Side-chain substitutions in a nanobody against a DUF6894 protein

The nanobody covered a mixed surface on its target, a DUF6894 domain-containing protein from Methylobacteriaceae. A helix offered nonpolar side chains and glutamates, a strand contributed a phenylalanine, and neighbouring loops presented charged residues and exposed backbone. All structures and binding outcomes described here were computed, not measured.

Target: MPRYFFNVIDGTNLHDDEGTDLPDLETARCVAIRYAGALLEESGLRLRFGDTWHLEATDEARNVLFQLDFRVRPTP

Starting nanobody: QVQLVESGGGLVQAGGSLRLSCAASGRSWFVQSLGWFRQAPGKERESVAAINRVNGETHYADSVKGRFTISRDNSKNTVYLQMNSLKPEDTAVYYCAAGLRIGLINIGRYSYWGQGTQVTVSS

Co-folded model of the target and the binder:
């Protein structure tokens, strides 16, 4: 079963050292979305206008498989 | 955001069994890890057992392998710790903990803690 690593990129470069075995990439994407939602909710409103927040999903070799991006953009 | 309620602690003779329960409520469906930690007087809090809520993967401390079993109820965010063949050295306050970050082993990944339940094993 493939092992996926979910790293949060918010200026601190904290990474997932343990990983999670999941059956496929589609499942990993769903897990990543739920995980990102929980982390963003827990952190409150620390993102300001213009700030970005990223979550990378990698394999064991650290190849980036997909990325989630969140940004607060002001509109004219 | 997450509330944890432990139950099942108590006094038991060496060789006996206890089953601890931990019910997670609130926004508990976002929890990635649920686990049991313990702290004996004068010692640091240590991991006992943990379960990954997403895939069911488990971790056990070496001192409890083969004697303790962590399990969960899939219909609710409840985890159990079945403690068999209890020894006096298992005497401690047992804490339920939950983490929003992925990771079973690292105590720093656990953000929510119960109040603890005393387990006392007499010789």
């Amino acid at each position: 079963m493939p092992r996926y690593f979910f790293n949060v990129i918010d200026g601190t470069n904290l990474h997932d050292d343990e990983g999670t075995d999941l059956p496929d990439l589609e499942t990993a994407r769903c897990v990543a979305i739920r995980y990102a939602g929980a982390l963003l909710e827990e952190s409150g409103l620390r993102l300001r206008f213009g700030d970005t927040w990223h979550l990378e999903a990698t394999d064991e070799a650290r190849n980036v498989l997909f990325q989630l991006d969140f940004r607060v953009r002001p509109t004219p | 955001q997450v509330q944890l309620v432990e139950s099942g602690g108590g006094l038991v003779q060496a060789g006996g069994s206890l089953r601890l329960s931990c019910a997670a409520s609130g926004r508990s469906w976002f929890v990635q890890s649920l686990g049991w930690f313990r702290q004996a007087p004068g010692k640091e809090r240590e991991s006992v057992a943990a379960i990954n809520r997403v895939n069911g993967e488990t971790h056990y401390a070496d001192s409890v392998k083969g004697r303790f079993t962590i399990s969960r109820d899939n219909s609710k965010n409840t985890v159990y710790l079945q403690m068999n063949s209890l020894k006096p050295e298992d005497t401690a306050v047992y804490y339920c903990a939950a983490g929003l970050r992925i990771g079973l082993i690292n105590i720093g990944r656990y953000s929510y803690w119960g109040q603890g339940t005393q387990v006392t094993v007499s010789s």

Numbering runs sequentially along each chain, not by an antibody scheme. Of the nanobody's binding loops, CDR1 lay on the helix, CDR2 sat around target Thr20, and CDR3 reached from target Glu18 to Glu42. Each candidate was made from the parent, the best design so far, and replaced it only by coming out ahead.

The first candidate carried Asn55Ser in CDR2, where asparagine rested against target Thr20 and hydrogen-bonded to the Asp21 backbone. Predicted binding was weaker. No reliable pose emerged, but serine may have been too short to keep those contacts.

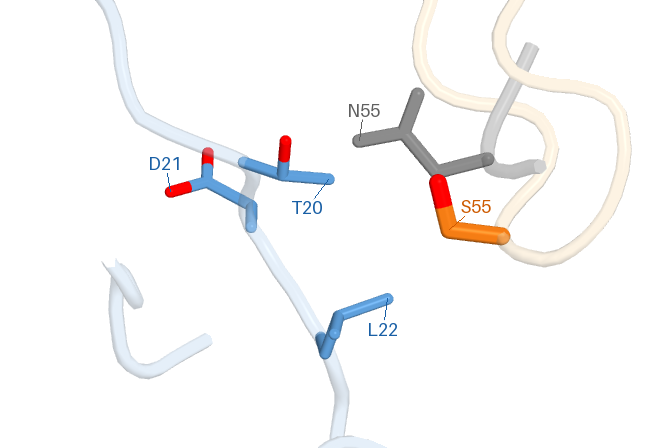
Asn55Ser, with the old side chain gray, the new one orange, and target Thr20, Asp21 and Leu22 blue. Each close-up shows one of several predicted models, with close polar atoms joined by dashes; the text follows the consensus of the predictions, so the two can differ.

Leu104Ile changed a CDR3 residue whose backbone hydrogen-bonded to target Glu18. It came out ahead in the prediction and became the parent. The bond was unchanged, so the contacts did not explain the gain, although isoleucine's branching near the backbone might have steadied the loop.

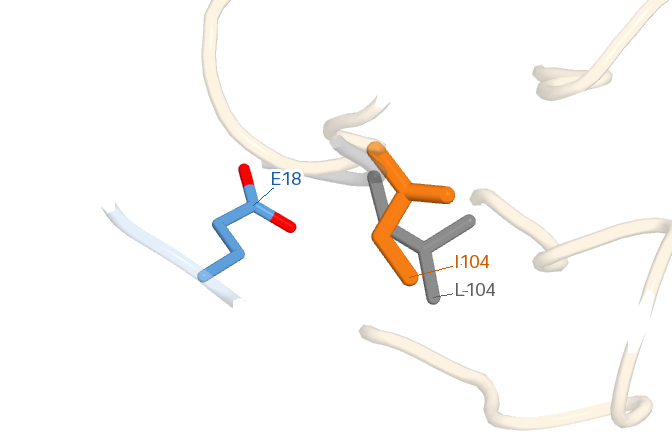
Leu104Ile beside target Glu18.

Next door, Gly103Pro replaced a glycine that only grazed target Glu18. The substitution was expected to hurt, and the complex could not be modelled with confidence. Proline restricts the backbone and removes its amide hydrogen, so the loop may have needed glycine's freedom.

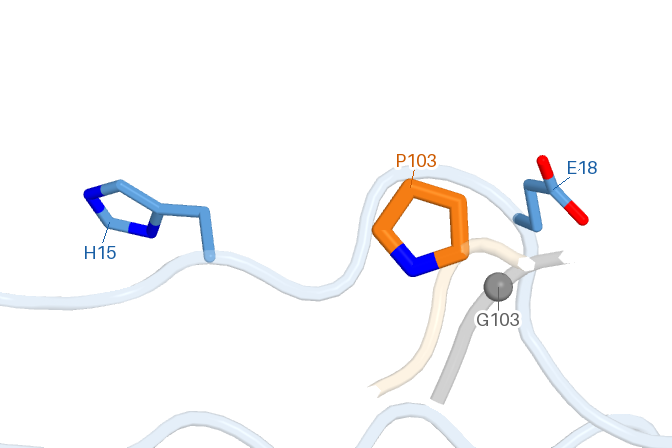
Gly103Pro near target His15 and Glu18.

Arg27Glu + Arg101Leu altered a CDR1 arginine salt-bridged to target Glu41 and a CDR3 arginine lying against target Leu14. The pair was predicted to weaken binding. With no dependable pose, blame could not be assigned, though a glutamate facing Glu41 would plausibly turn attraction into repulsion.

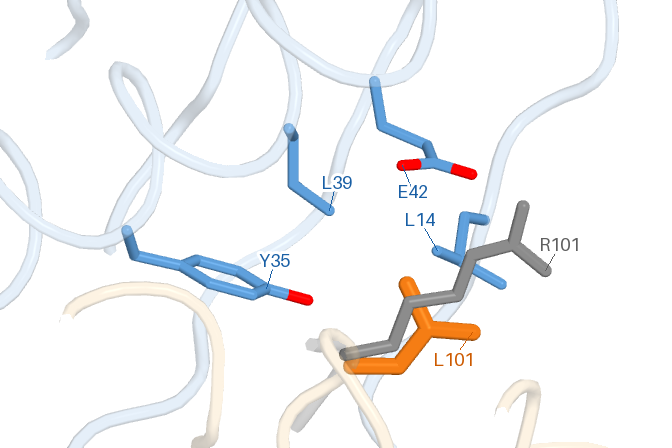
Arg101Leu with target Leu14, Tyr35, Leu39 and Glu42.

In Val54Lys + Arg109Leu, the CDR2 valine had touched target Val31, and the CDR3 arginine had hydrogen-bonded to the target's His15 backbone. Predicted binding was much weaker, and the pose was uncertain. Leucine's side chain cannot form that bond, and lysine brought charge to a nonpolar contact; either could have mattered.

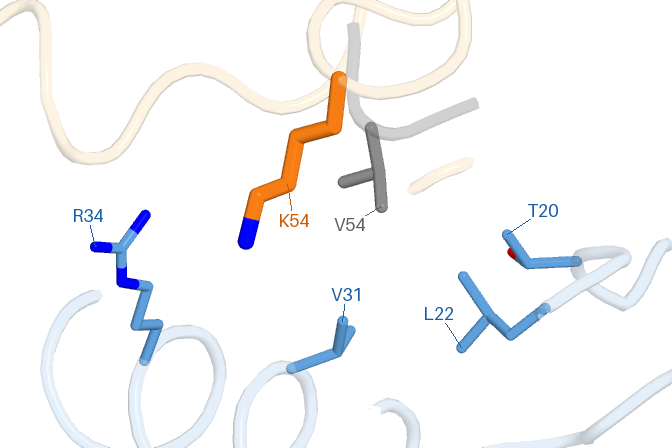
Val54Lys laid onto the parent's pose, with target Thr20, Leu22, Val31 and Arg34.

Arg101His changed only the arginine that leaned on target Leu14. It was expected to enhance affinity and was carried forward. Histidine kept Leu14 and also reached target Leu39, suggesting that a compact ring fitted between these leucines better than a long, charged chain.

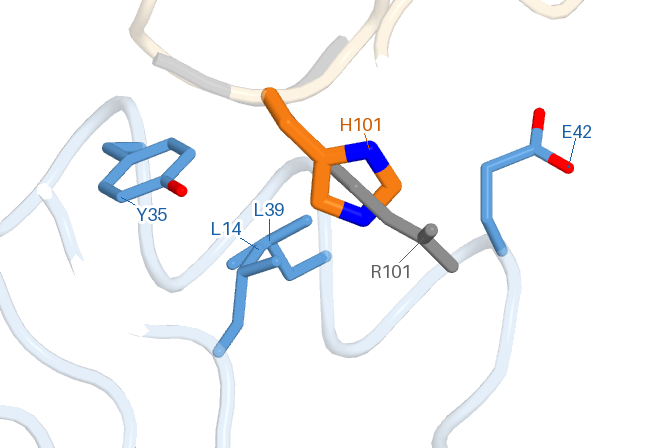
Arg101His with target Leu14, Tyr35, Leu39 and Glu42.

Ile104Lys + Tyr112His involved two hydrogen-bonding CDR3 residues: the isoleucine's backbone met target Glu18, and the tyrosine met target Glu42. This candidate fell far behind in the prediction and gave no trustworthy pose. Histidine may have fallen short of Glu42, or lysine may have unsettled the loop despite the nearby acid.

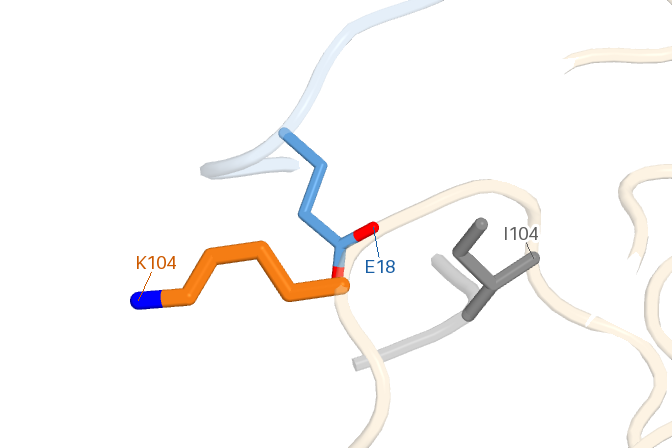
Ile104Lys laid onto the parent's pose, beside target Glu18.

Ile105Tyr enlarged a CDR3 residue that lay against target Glu18 and bonded to it through the backbone. Predicted binding was about the same, so the parent stayed. Tyrosine kept both contacts, while binder Tyr112 lost its bond to target Glu42. A backbone bond needs no particular side chain, which may explain the tolerance.

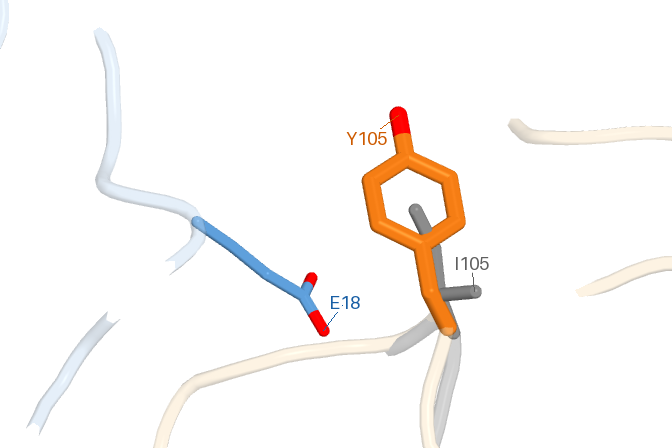
Ile105Tyr beside target Glu18.

Phe30Ile + Ile102Leu changed a CDR1 ring touching target Ala38 and Glu41, and a CDR3 residue nestled against target Phe6 and Tyr35. The pair was predicted to strengthen binding, and both entered the parent. Ile30 kept only Ala38, while Leu102 retained both aromatic contacts and a backbone hydrogen bond to Tyr35. Binder Arg27 gained a salt bridge to target Glu42, and binder Trp29 a hydrogen bond to Glu41. A smaller residue 30 perhaps let CDR1 settle closer, but neither substitution was tested alone.

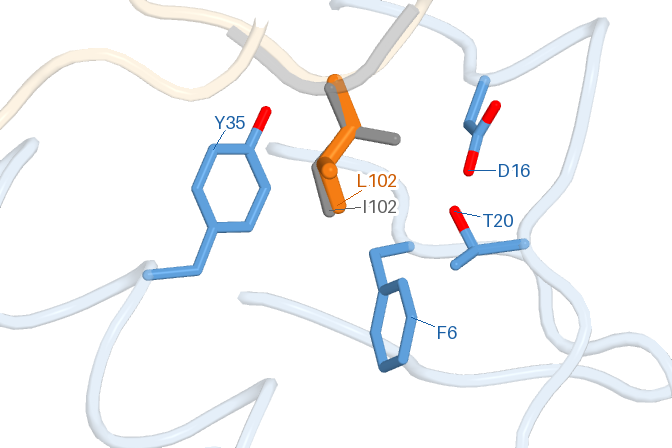
Ile102Leu among target Phe6, Asp16, Thr20 and Tyr35.

Arg27Lys + Val54Asp replaced the arginine now bridging target Glu41 and Glu42, and the valine on target Val31. Together they were expected to reduce affinity. Lys27 bridged only Glu41. Asp54 kept Val31 and paired with target Arg34, which binder Gln32 and Arg53 also reached, but contacts with target Thr20 and Leu39 were lost. The new salt bridge apparently did not repay those losses.

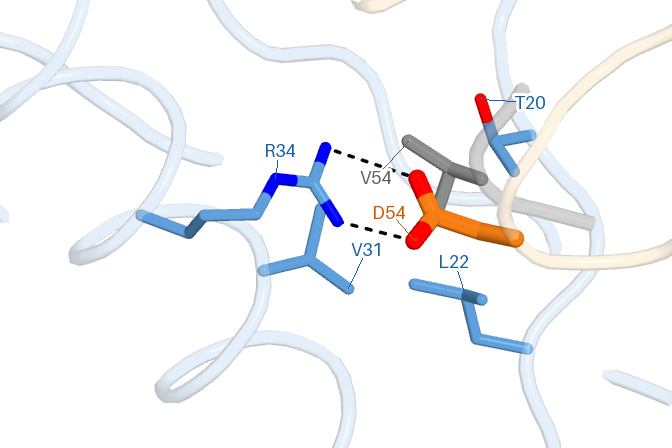
Val54Asp with target Thr20, Leu22, Val31 and Arg34.

Ile105Phe + Asn106Met altered CDR3 beside target Glu18, which the isoleucine held and the asparagine merely brushed. The candidate came out behind in the prediction. Local contacts were unchanged and offered no clear explanation, although binder Trp29 lost its bond to target Glu41.

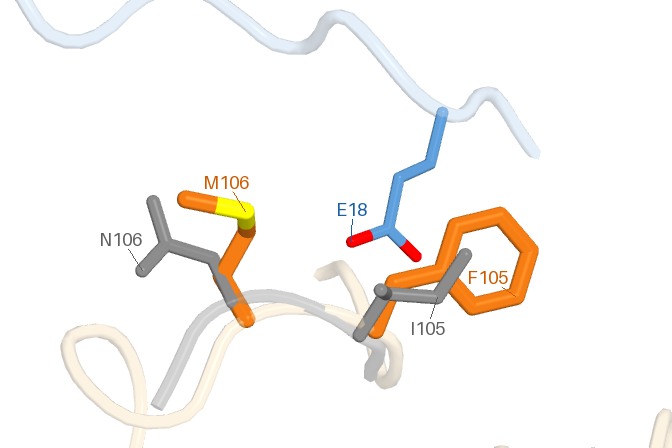
Ile105Phe + Asn106Met beside target Glu18.

His101Phe + Leu102Trp put larger rings where histidine touched target Leu14 and Leu39, and leucine touched target Phe6 and Tyr35. Predicted binding was far weaker. Phe101 kept both leucines, and Trp102 spread to target Val8, Asp16, Leu39 and Leu55, hydrogen-bonding to Asp16 and the Phe6 backbone. Yet the backbone bond to Tyr35 vanished, as did polar links from binder Arg27, Trp29 and Asn52. Tryptophan's bulk may have won local contacts by displacing the rest of the interface.

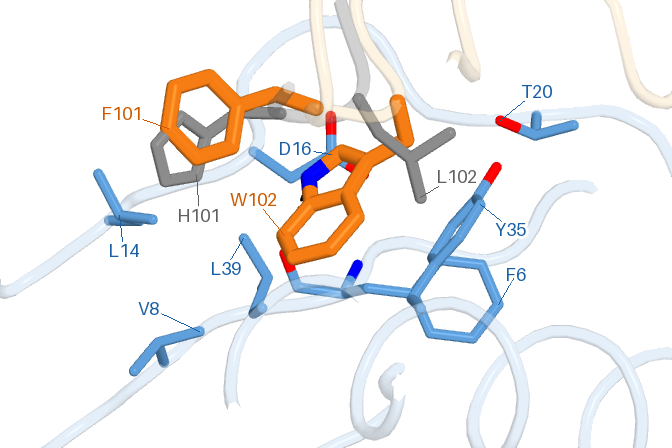
His101Phe + Leu102Trp among target Phe6, Val8, Leu14, Asp16, Tyr35 and Leu39.

Ile30Val trimmed the CDR1 residue resting on target Ala38. The prediction was essentially unchanged, and isoleucine stayed. Valine still touched Ala38, so the extra carbon seemed to contribute little.

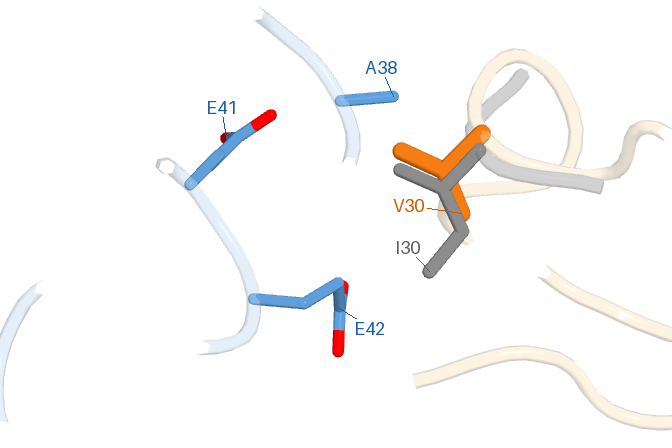
Ile30Val near target Ala38, Glu41 and Glu42.

Asn55Asp + Leu100Val changed the asparagine at target Thr20 and Asp21, and a CDR3 leucine lying along target Glu42. The pair was expected to hurt considerably, and no convincing pose was found. Aspartate cannot donate asparagine's hydrogen bond and might have repelled Asp21, while valine may have lacked reach.

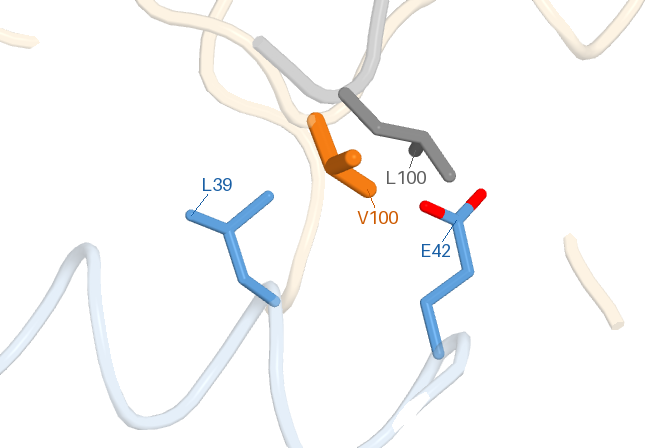
Leu100Val near target Leu39 and Glu42.

Gln32Trp replaced a CDR1 glutamine that sat against target Tyr35. It was predicted to weaken binding. Tryptophan kept Tyr35 and added target Arg34, but binder Trp29, Asn52 and His101 lost their respective contacts with target Glu41, Thr20 and Leu39. The large ring probably shifted the nanobody's seating.

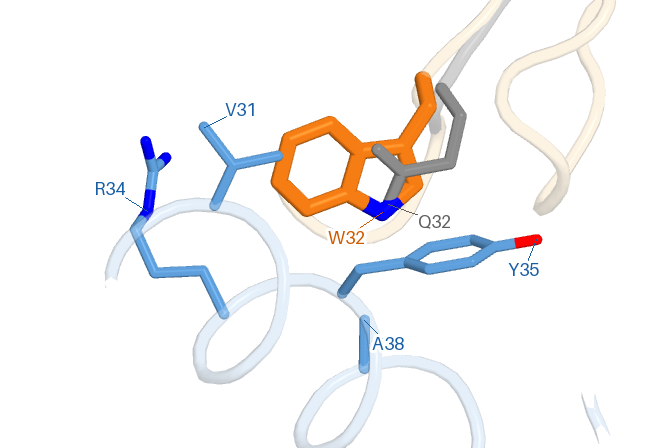
Gln32Trp with target Val31, Arg34, Tyr35 and Ala38.

Asn55Glu + Glu57Trp altered the asparagine bonded to the target's Asp21 backbone and a CDR2 glutamate salt-bridged to target Arg3. This candidate came out far behind in the prediction, with no reliable pose. Likely costs were the loss of both interactions and a new acid beside Asp21.

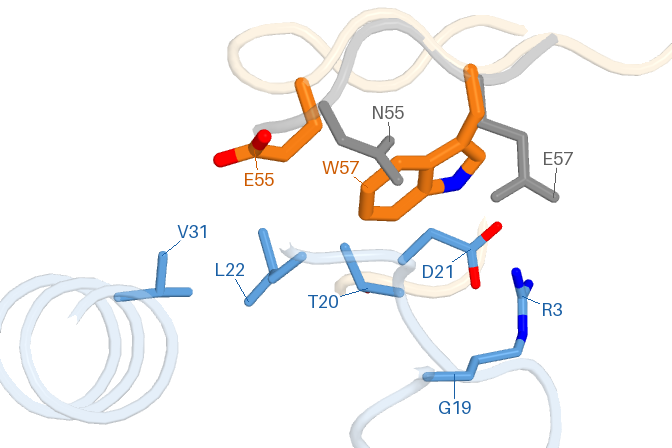
Asn55Glu + Glu57Trp laid onto the parent's pose, with target Arg3, Thr20 and Asp21.

Leu100Ile + Ile105Arg changed the CDR3 residues lying against target Glu42 and Glu18, respectively. Predicted binding was stronger, and both were kept. Ile100 held Glu42 and picked up target Leu39, which binder His101 released, while binder Val54 gained target Thr20. Arg105 preserved the packing and backbone bond at Glu18 without forming a salt bridge. Better nonpolar fit or positive charge near an acidic loop could have helped; the two were not separated.

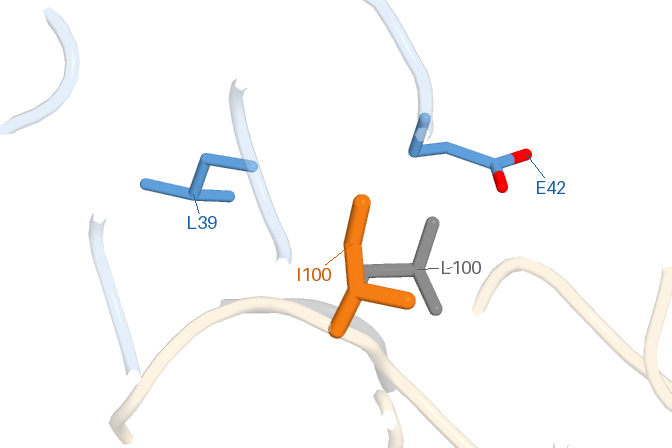
Leu100Ile near target Leu39 and Glu42.

Glu57Arg reversed the charge of a residue that paired with target Arg3 but also sat near the like-charged target Asp21. It was expected to reduce affinity sharply. Arginine bridged to Asp21 and now faced Arg3's positive charge. CDR3 gained contacts on the helix, while binder Ile30, Gln32 and Asn52 lost their partners, suggesting that the Arg3 bridge had helped orient the nanobody.

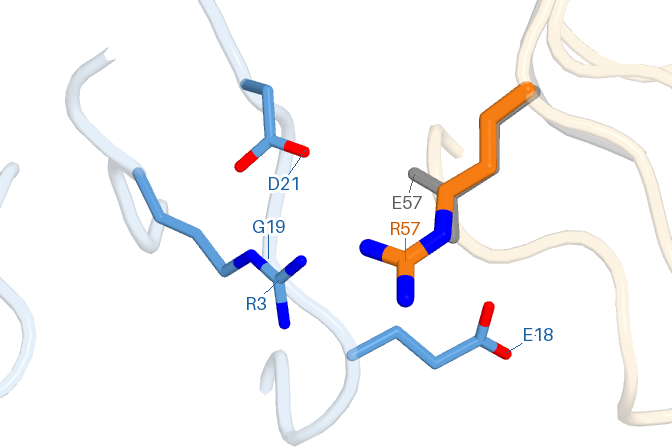
Glu57Arg with target Arg3, Glu18, Gly19 and Asp21.

The best design overall carried Phe30Ile + Leu100Ile + Arg101His + Ile102Leu + Leu104Ile + Ile105Arg. Its predicted binding was far stronger than that of the starting nanobody, and its interface was modelled with moderate confidence.

Final nanobody: QVQLVESGGGLVQAGGSLRLSCAASGRSWIVQSLGWFRQAPGKERESVAAINRVNGETHYADSVKGRFTISRDNSKNTVYLQMNSLKPEDTAVYYCAAGIHLGIRNIGRYSYWGQGTQVTVSS

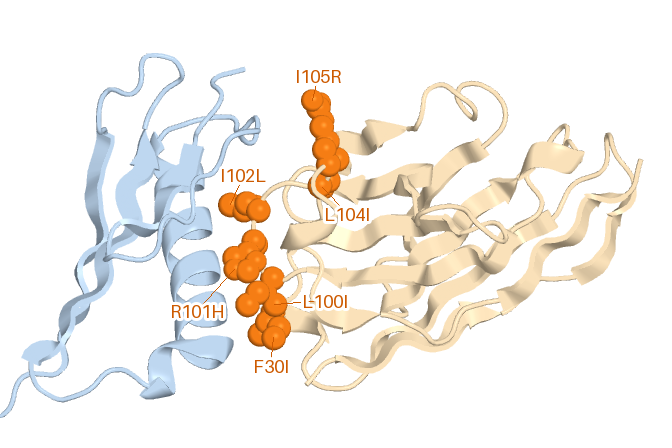
The final complex, with the target pale blue, the nanobody pale orange, and side chains that differ from the start as orange spheres.

Against this target, the predictions favored moderately sized binder side chains on the nonpolar patch: isoleucine or valine at 30 against Ala38, Ile100 against Leu39, His101 against Leu14, and Leu102 against Phe6 and Tyr35. They favored Gly103 and Ile104 in the stretch whose backbone held target Glu18, with more latitude at 105. Around this core, they favored keeping binder Arg27 opposite Glu41 and Glu42, Val54 on Val31, Asn55 at the Asp21 backbone and Glu57 opposite Arg3, and probably the hydrogen bonds of binder Arg109 and Tyr112. They disfavored proline at 103, charge reversal at 27 or 57, acids at 55, and tryptophan at 32 or 102, though several of these were seen only in pairs. Extra contacts at one position were no guarantee of better predicted binding when the other loops lost theirs.